The target is a TLDc domain-containing protein from Paramecium.

Target sequence: MYLGSRDGLKAEYFWNKVNNKDNLLMVFKSKSGSIFGAYSPCKWDYSGSANKQDDTLSSFIFSQTHDQIYNLKENNKNQAIHCHINRGPSYGNYNDININGDFTDGYSELGCDYQFDRNNNKNYKTHLYGQEKPEIQECVIYQIQFN

Starting nanobody, numbered sequentially along the chain: QVQLQESGGGLVQPGSSLRLSCAASGFTFSNFFMHWVRQAPGKGPEWVSIINHNGIRTNYATSVKGRFSISRDNPSKTLYLQMNSLRPEDSAVYYCARFTPRSLIFAGGEVDSKYRGQGTQVTVSS

In silico complex, binder last:
Amino acid sequence: MYLGSRDGLKAEYFWNKVNNKDNLLMVFKSKSGSIFGAYSPCKWDYSGSANKQDDTLSSFIFSQTHDQIYNLKENNKNQAIHCHINRGPSYGNYNDININGDFTDGYSELGCDYQFDRNNNKNYKTHLYGQEKPEIQECVIYQIQFN
Amino acid sequence: QVQLQESGGGLVQPGSSLRLSCAASGFTFSNFFMHWVRQAPGKGPEWVSIINHNGIRTNYATSVKGRFSISRDNPSKTLYLQMNSLRPEDSAVYYCARFTPRSLIFAGGEVDSKYRGQGTQVTVSS
Repeated sequence: MYLGSRDGLKAEYFWNKVNNKDNLLMVFKSKSGSIFGAYSPCKWDYSGSANKQDDTLSSFIFSQTHDQIYNLKENNKNQAIHCHINRGPSYGNYNDININGDFTDGYSELGCDYQFDRNNNKNYKTHLYGQEKPEIQECVIYQIQFN
Repeated sequence: QVQLQESGGGLVQPGSSLRLSCAASGFTFSNFFMHWVRQAPGKGPEWVSIINHNGIRTNYATSVKGRFSISRDNPSKTLYLQMNSLRPEDSAVYYCARFTPRSLIFAGGEVDSKYRGQGTQVTVSS
């Protein structure tokens, strides 16, 4: 439904495609070559409450590069995704994934709302992107239908 | 390394039931969505069912919806497929697979062999 190189790596083009859509799988490639992403059943809606609740606890972040999945914490189900019209895709209220509207700036606080063992992995700010800034080169978004 | 072992297949008559099991090891089972795929002789693989990591959310291919039920037991690291009202068209090798995000993107049933077992044969014939 969305391809960053086709549709534009900017918040405006992102929201034109994803607003009011649910069950989205997002796959990102950063400038470092890292491939990561996330899934949520939540509806992406910039006009309502910024934080969206996932009662199913089915939201997850993943790293294809590290072959790992980071599930939404049970106690943080009300903070699965964060929607703001001027931002790109954001996962977690504490920005486990934060991608700014230009798709180049942002940061990662992996382990805040999504499970990640920070005690044994001190590099949590660079783990997903392979660097501190996302600097997204490609973004592909699928709407998942379990037929 | 991911290890998955399917069991419970067999030769049955139409209308019968079978329960498939899949024993998992080599990964944290409770962290991953799991799915069943099947492949009939001379045909491409077909996605059958998916279950999320805690077992609350499930879905099925339209060809099996209402007849098959996926479940999991995380303490025993076991995935199940209850197959009821079996038809000759259900005859296939059934594979248990650890979900990857690529599995959702390519919903044609293709799974990298390192993320699936060797399969269990189900044959439904009169």

None of these binders has been made or assayed; all structures and binding effects are predictions.

The first mutant combines N31L, N54Q and P101V, and it underperforms the starting design in silico. In the original binder, Asn31 of CDR1 forms a backbone hydrogen bond to target Asn71, Asn54 of CDR2 grazes target Thr56 and Leu57, and Pro101 of CDR3 rests against target Phe62. The mutant cannot be placed reliably on the target, so its contacts are unknown and no single mutation can be blamed. The starting design remains the baseline.

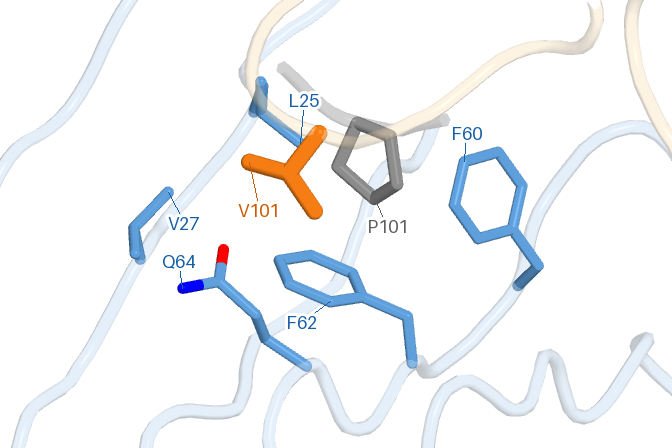
P101V beside target Leu25, Val27, Phe60, Phe62 and Gln64, with the old side chain in gray, the new one in orange and target residues in blue. In every panel, a dashed line is a polar contact in that particular model; the text counts only contacts that most of the models share.

R98K, in CDR3, is predicted to diminish binding. The binder's Arg98 forms a salt bridge with target Asp67, whereas the lysine mutant has no dependable binding geometry. Lysine keeps the positive charge, so charge alone seems insufficient: the longer reach and flat, hydrogen-bonding guanidinium group of arginine probably matter too. Arg98 stays.

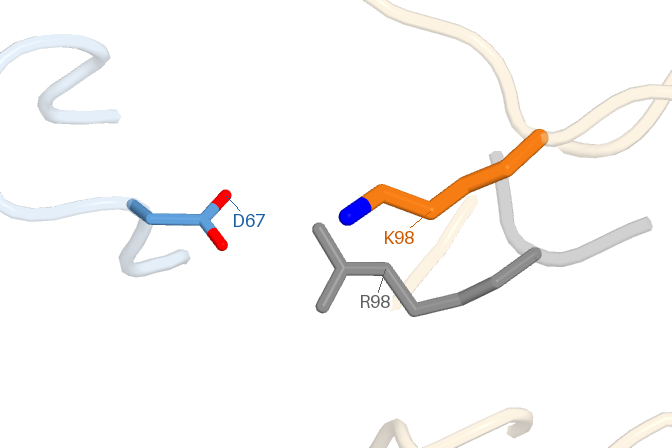
R98K and target Asp67.

With F33N, I50L and I105M together, the modelled interface deteriorates. In the baseline, Phe33 lies against target Phe60, Ile50 against target Phe146, and Ile105 against target Tyr142. Where their replacements would sit is uncertain. Exchanging an aromatic ring for a small amide is the sharpest chemical change and a plausible cause, although the altered shapes at binder positions 50 and 105 could contribute. All three mutations are discarded.

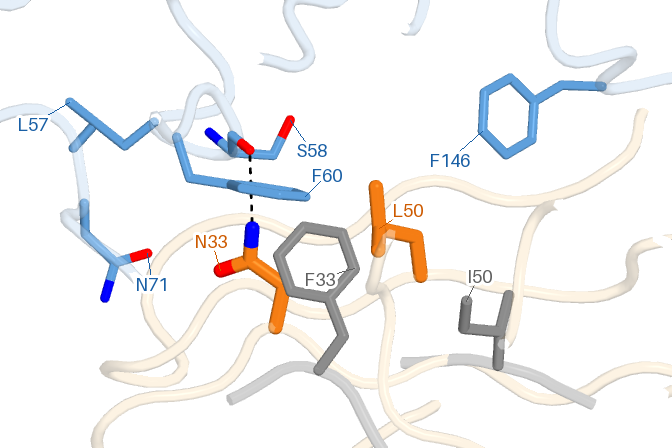
F33N and I50L with target Leu57, Ser58, Phe60, Asn71 and Phe146.

The combination of F33H, I50H and P101L is predicted to be damaging. The original residues make nonpolar contacts with target Phe60, Phe146 and Phe62, respectively, and the mutant yields no trustworthy complex. Histidine offers a ring, but its nitrogens need hydrogen-bond partners when buried, which may make it a poor match for these phenylalanines. The effect of P101L cannot be separated out, and the baseline is unchanged.

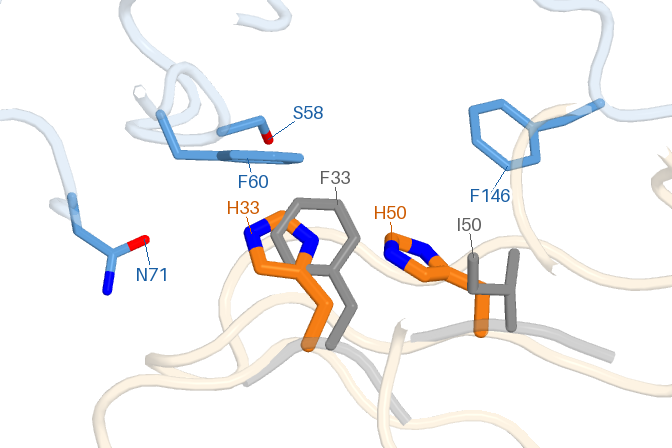
F33H and I50H with target Ser58, Phe60, Asn71 and Phe146.

A mutant carrying F33K, N59D and L104T underperforms severely in silico. Before mutation, the binder's Phe33 meets target Phe60, its Asn59 meets target Phe146, and its Leu104 covers target Leu25 and Ile144. Afterwards, no convincing arrangement emerges. Charged groups and a small polar side chain are presumably costly to strip of water against such a hydrophobic surface, though each mutation's share is unknown. None is kept.

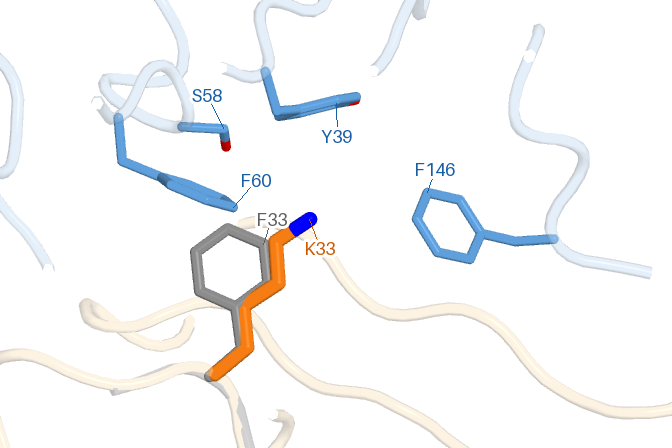
F33K, overlaid on the baseline pose, with target Tyr39, Ser58, Phe60 and Phe146.

Introducing R57Y, N59L and F99W is predicted to diminish binding. In the baseline, Arg57 hydrogen-bonds to target Asn23 and joins binder Asn59 against target Phe146, while binder Phe99 contacts target Phe60. The mutant's placement is unresolved. Tyrosine may fail to reproduce arginine's polar contact, or tryptophan may crowd the space around target Phe60, but neither idea is tested separately here. The set is dropped.

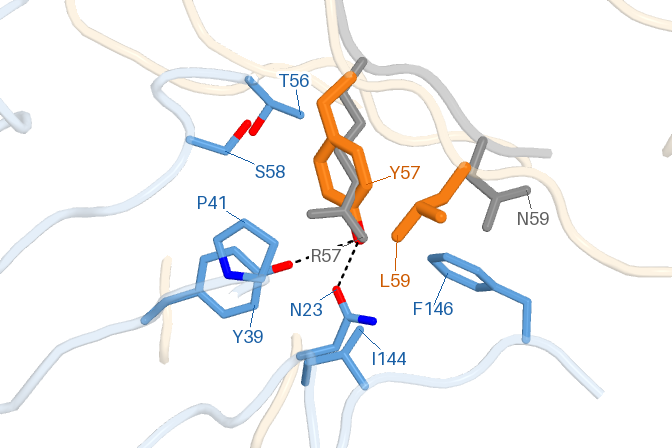
R57Y and N59L among target Asn23, Tyr39, Pro41, Thr56, Ser58, Ile144 and Phe146.

With R98D alone, the modelled interface deteriorates sharply. The mutation removes the positive partner of target Asp67 and substitutes another carboxylate. No reliable complex is available to inspect, but repulsion between like charges would explain why aspartate fares worse than lysine, which at least preserves the attraction. The baseline keeps its arginine.

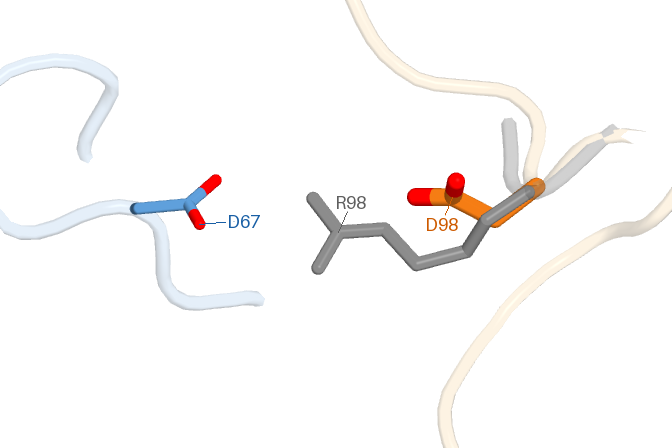
R98D, overlaid on the baseline pose, with target Asp67.

P101W, in CDR3, is predicted to boost binding. Proline contacts only target Phe62. Tryptophan retains that contact, extends to target Val27 and Gln64, and hydrogen-bonds to Gln64. The indole appears to suit a site that is largely nonpolar but has a polar partner at its edge. The valine and leucine tried earlier lack this reach and side-chain hydrogen bonding, although other mutations accompanied them. The P101W mutant becomes the baseline.

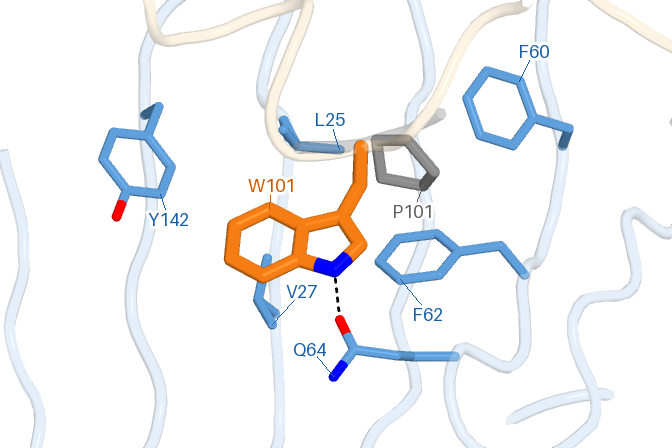
P101W with target Leu25, Val27, Phe60, Phe62, Gln64 and Tyr142.

Adding F32Y, N52V and I105V gives a mutant that outperforms this baseline in silico. The binder's Tyr32 lies on target Ile69 as phenylalanine did, and its Val105 preserves the contact with target Tyr142. The visible change is at binder position 52, where a hydrogen bond to target Ser58 gives way to valine packing against target Ser58 and Phe146. Extra nonpolar burial may be the benefit, but the credit belongs to the group. All three mutations are carried forward alongside P101W.

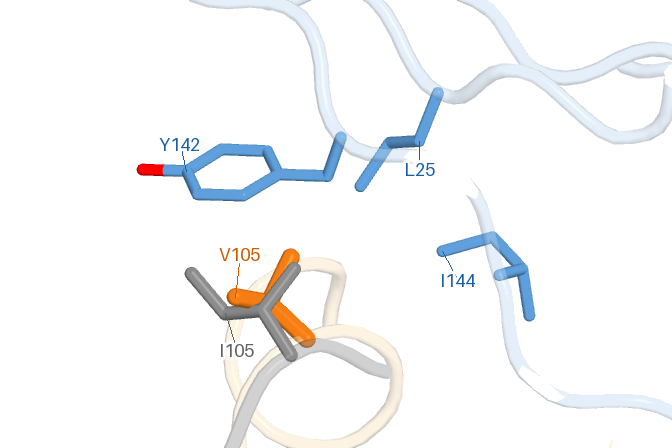
I105V with target Leu25, Tyr142 and Ile144.

F33D, in CDR1, is predicted to be highly damaging. In the current baseline, Phe33 nestles among the target's Tyr39, Phe60 and Phe146; with aspartate, the binder finds no credible docking position. The likely cost is twofold, since aromatic packing disappears and a charge faces rings that cannot compensate for its lost water. This single mutation supports the earlier suspicion that position 33 dislikes polar replacements, and it is rejected.

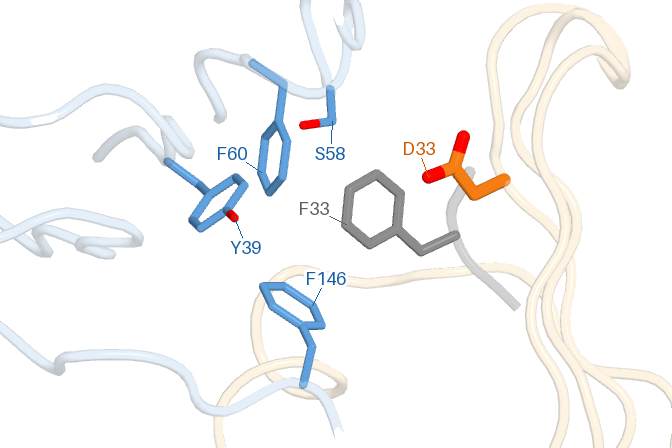
F33D with target Tyr39, Ser58, Phe60 and Phe146.

The CDR2 mutation R57F is predicted to diminish binding greatly. The binder's Arg57 hydrogen-bonds to target Asn23 and Tyr39 while lying against target Thr56 and Phe146. Phenylalanine retains only the Thr56 contact. Nearby, binder Phe33 and Val52 lose touch with target Phe146, and binder His53 loses its hydrogen bond to the backbone of target Leu57. New packing elsewhere, including binder Ile56 on target Leu57, does not compensate. Arginine's long stem and polar tip seem to hold this region in place, and it is retained.

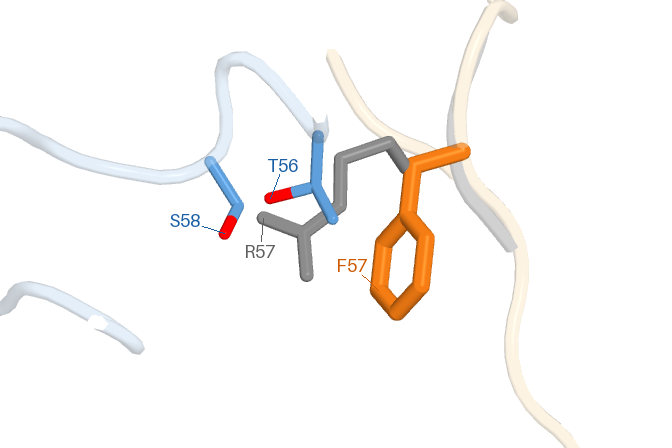
R57F with target Thr56 and Ser58, the previous binder overlaid on the mutant's pose.

N59H is predicted to be tolerated, with essentially no net change. The baseline's Asn59 hydrogen-bonds to the backbone of target Gln145 and to target Asn147, whereas histidine leans on target Phe146. Elsewhere, binder Arg57 exchanges its bond to target Asn23 for one to Ser58, binder Leu104 reaches target Tyr39, and binder Phe33 and Val52 leave target Phe146. Gains and losses apparently cancel, so the baseline stands with Asn59.

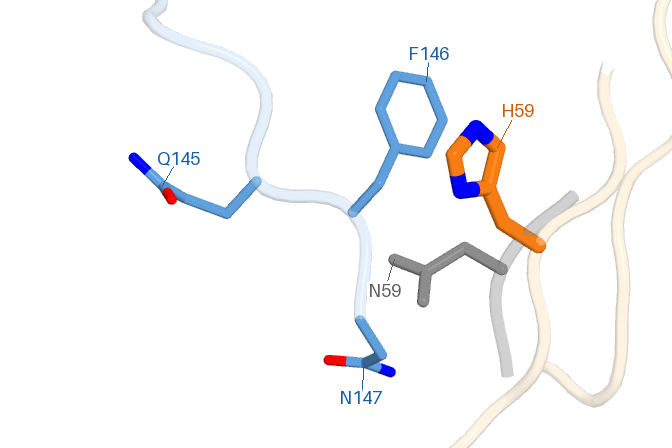
N59H with target Gln145, Phe146 and Asn147.

On reversion by W101P, the modelled interface deteriorates markedly. In this baseline, Trp101 spans target Leu25, Val27, Phe62 and Tyr142 and hydrogen-bonds to target Gln64. Proline reaches only Phe62, and a new contact between binder Ile56 and target Thr56 does not make up the difference. The result supports the indole's role as an anchor for CDR3, and Trp101 stays.

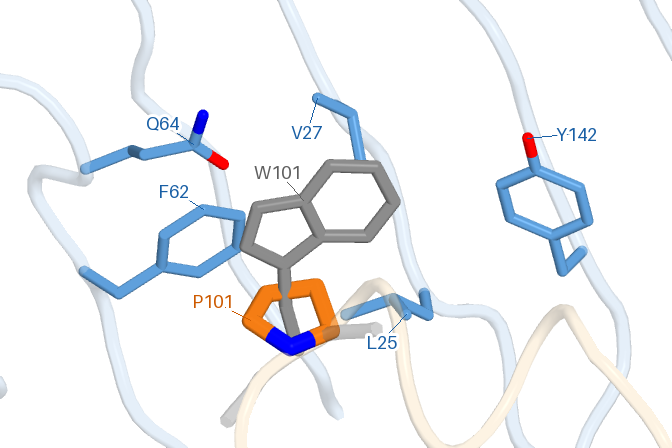
W101P with target Leu25, Val27, Phe62, Gln64 and Tyr142.

N54Q, now tried on its own, underperforms in silico. The binder's Asn54 hydrogen-bonds to the backbone of target Thr56. Glutamine keeps that bond, adds one to the backbone of target Leu57 and packs against the same leucine, while binder Phe33 and Arg57 gain contacts with target Ser58. These contacts do not explain the decline; the cost of ordering a more flexible side chain is one possibility. The mutation is not adopted.

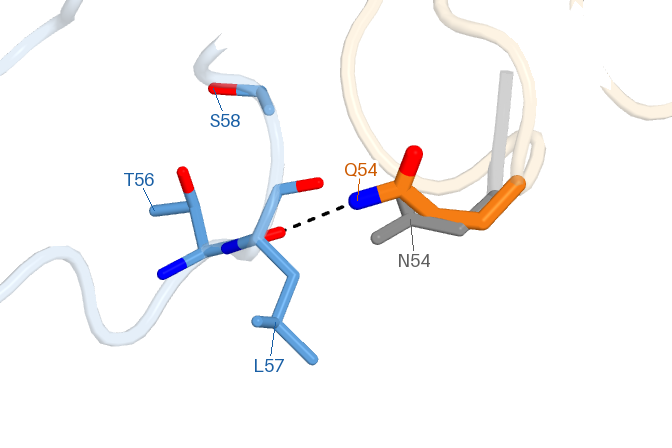
N54Q with target Thr56, Leu57 and Ser58.

F99Y, in CDR3, is predicted to be damaging. Either ring sits against target Phe60 and Ile69, so the direct contacts offer little explanation. Farther away, binder Phe33 separates from target Phe146, and target Asn147 loses its hydrogen bond with binder Asn59 while gaining one with the backbone of binder Thr58. The added hydroxyl may be awkward in this nonpolar setting and shift the binder's seating. Phe99 is kept.

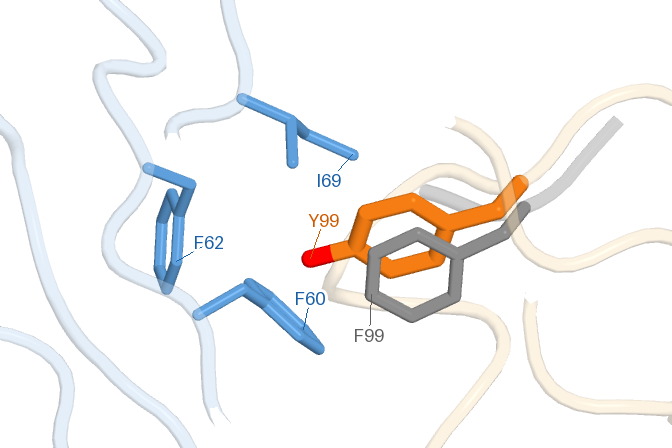
F99Y with target Phe60, Phe62 and Ile69.

With N54S, the modelled interface deteriorates. Serine merely brushes target Thr56, losing the hydrogen bond that asparagine makes to its backbone, probably because it is too short. Since the longer glutamine also underperforms, asparagine seems to have the most suitable geometry of the three for this target loop, and it remains in the baseline.

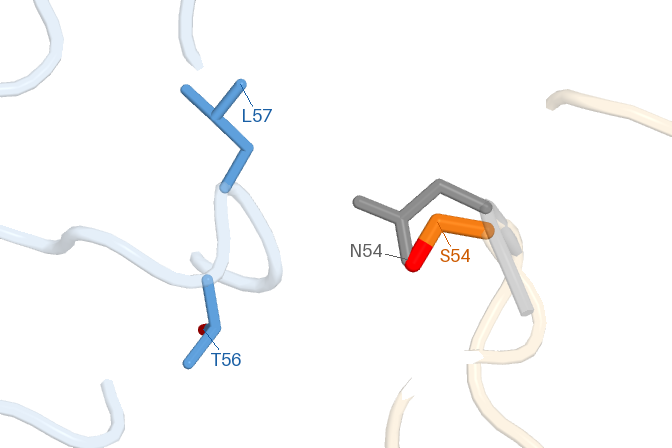
N54S with target Thr56 and Leu57.

F33W is predicted to be advantageous. Tryptophan preserves phenylalanine's contacts with target Tyr39, Phe60 and Phe146 and also reaches target Ser58. Around it, binder Ile56 meets target Thr56, binder Arg57 gains a hydrogen bond to target Ser58, and binder Leu104 meets target Tyr39. In exchange, binder Val52 leaves target Ser58, and binder His53 gives up its bond to the backbone of target Leu57. Unlike the polar and charged residues tried here, a larger hydrophobic ring plausibly fills the aromatic site more completely. The mutation joins the baseline.

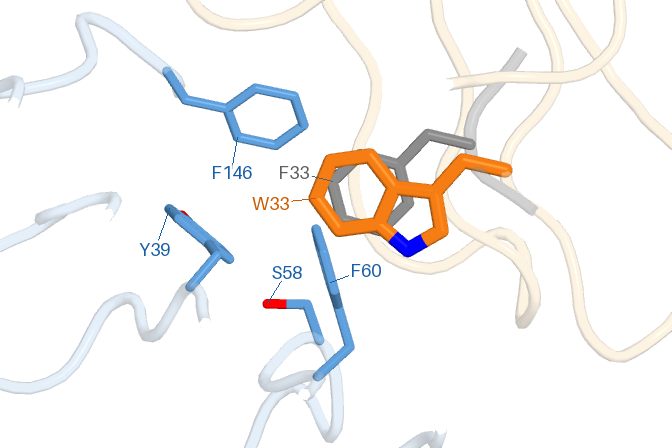
F33W with target Tyr39, Ser58, Phe60 and Phe146.

The best design overall carries F32Y, F33W, N52V, P101W and I105V. It far outperforms the starting nanobody in silico, and its interface is modelled with confidence.

Final sequence: QVQLQESGGGLVQPGSSLRLSCAASGFTFSNYWMHWVRQAPGKGPEWVSIIVHNGIRTNYATSVKGRFSISRDNPSKTLYLQMNSLRPEDSAVYYCARFTWRSLVFAGGEVDSKYRGQGTQVTVSS

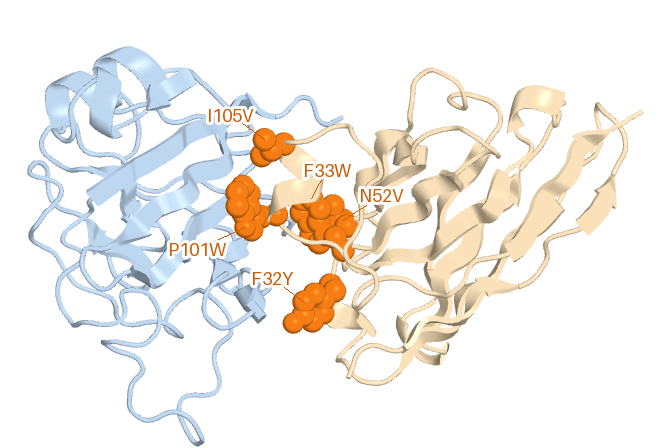
The final complex, with the target in pale blue, the binder in pale orange and side chains that differ from the start as orange spheres.

Against this target, the predictions favor large aromatic side chains at binder positions 33 and 101. Trp33 covers the target's Tyr39, Phe60 and Phe146, while Trp101 covers its Leu25, Val27 and Phe62 and hydrogen-bonds to its Gln64. Each is supported by a single mutation. The binder's Phe99 and Leu104 extend this hydrophobic contact. Its Tyr32, Val52 and Val105 also pack against the target, but are favored only as a set.

Around that core, the predictions favor polar residues of particular length and shape: Arg98 for the salt bridge to target Asp67, Arg57 for hydrogen bonds to target Asn23, Tyr39 and Ser58, and Asn54 for the backbone of target Thr56. Binder position 59 accepts either asparagine or histidine.

The changes predicted to be worth avoiding are charge, and probably polarity generally, at position 33; a return to proline at 101; a ring hydroxyl at 99; phenylalanine at 57; and an acid at 98. Even conservative exchanges such as R98K and N54Q are expected to diminish binding, so similar chemistry or additional contacts need not give a better modelled fit.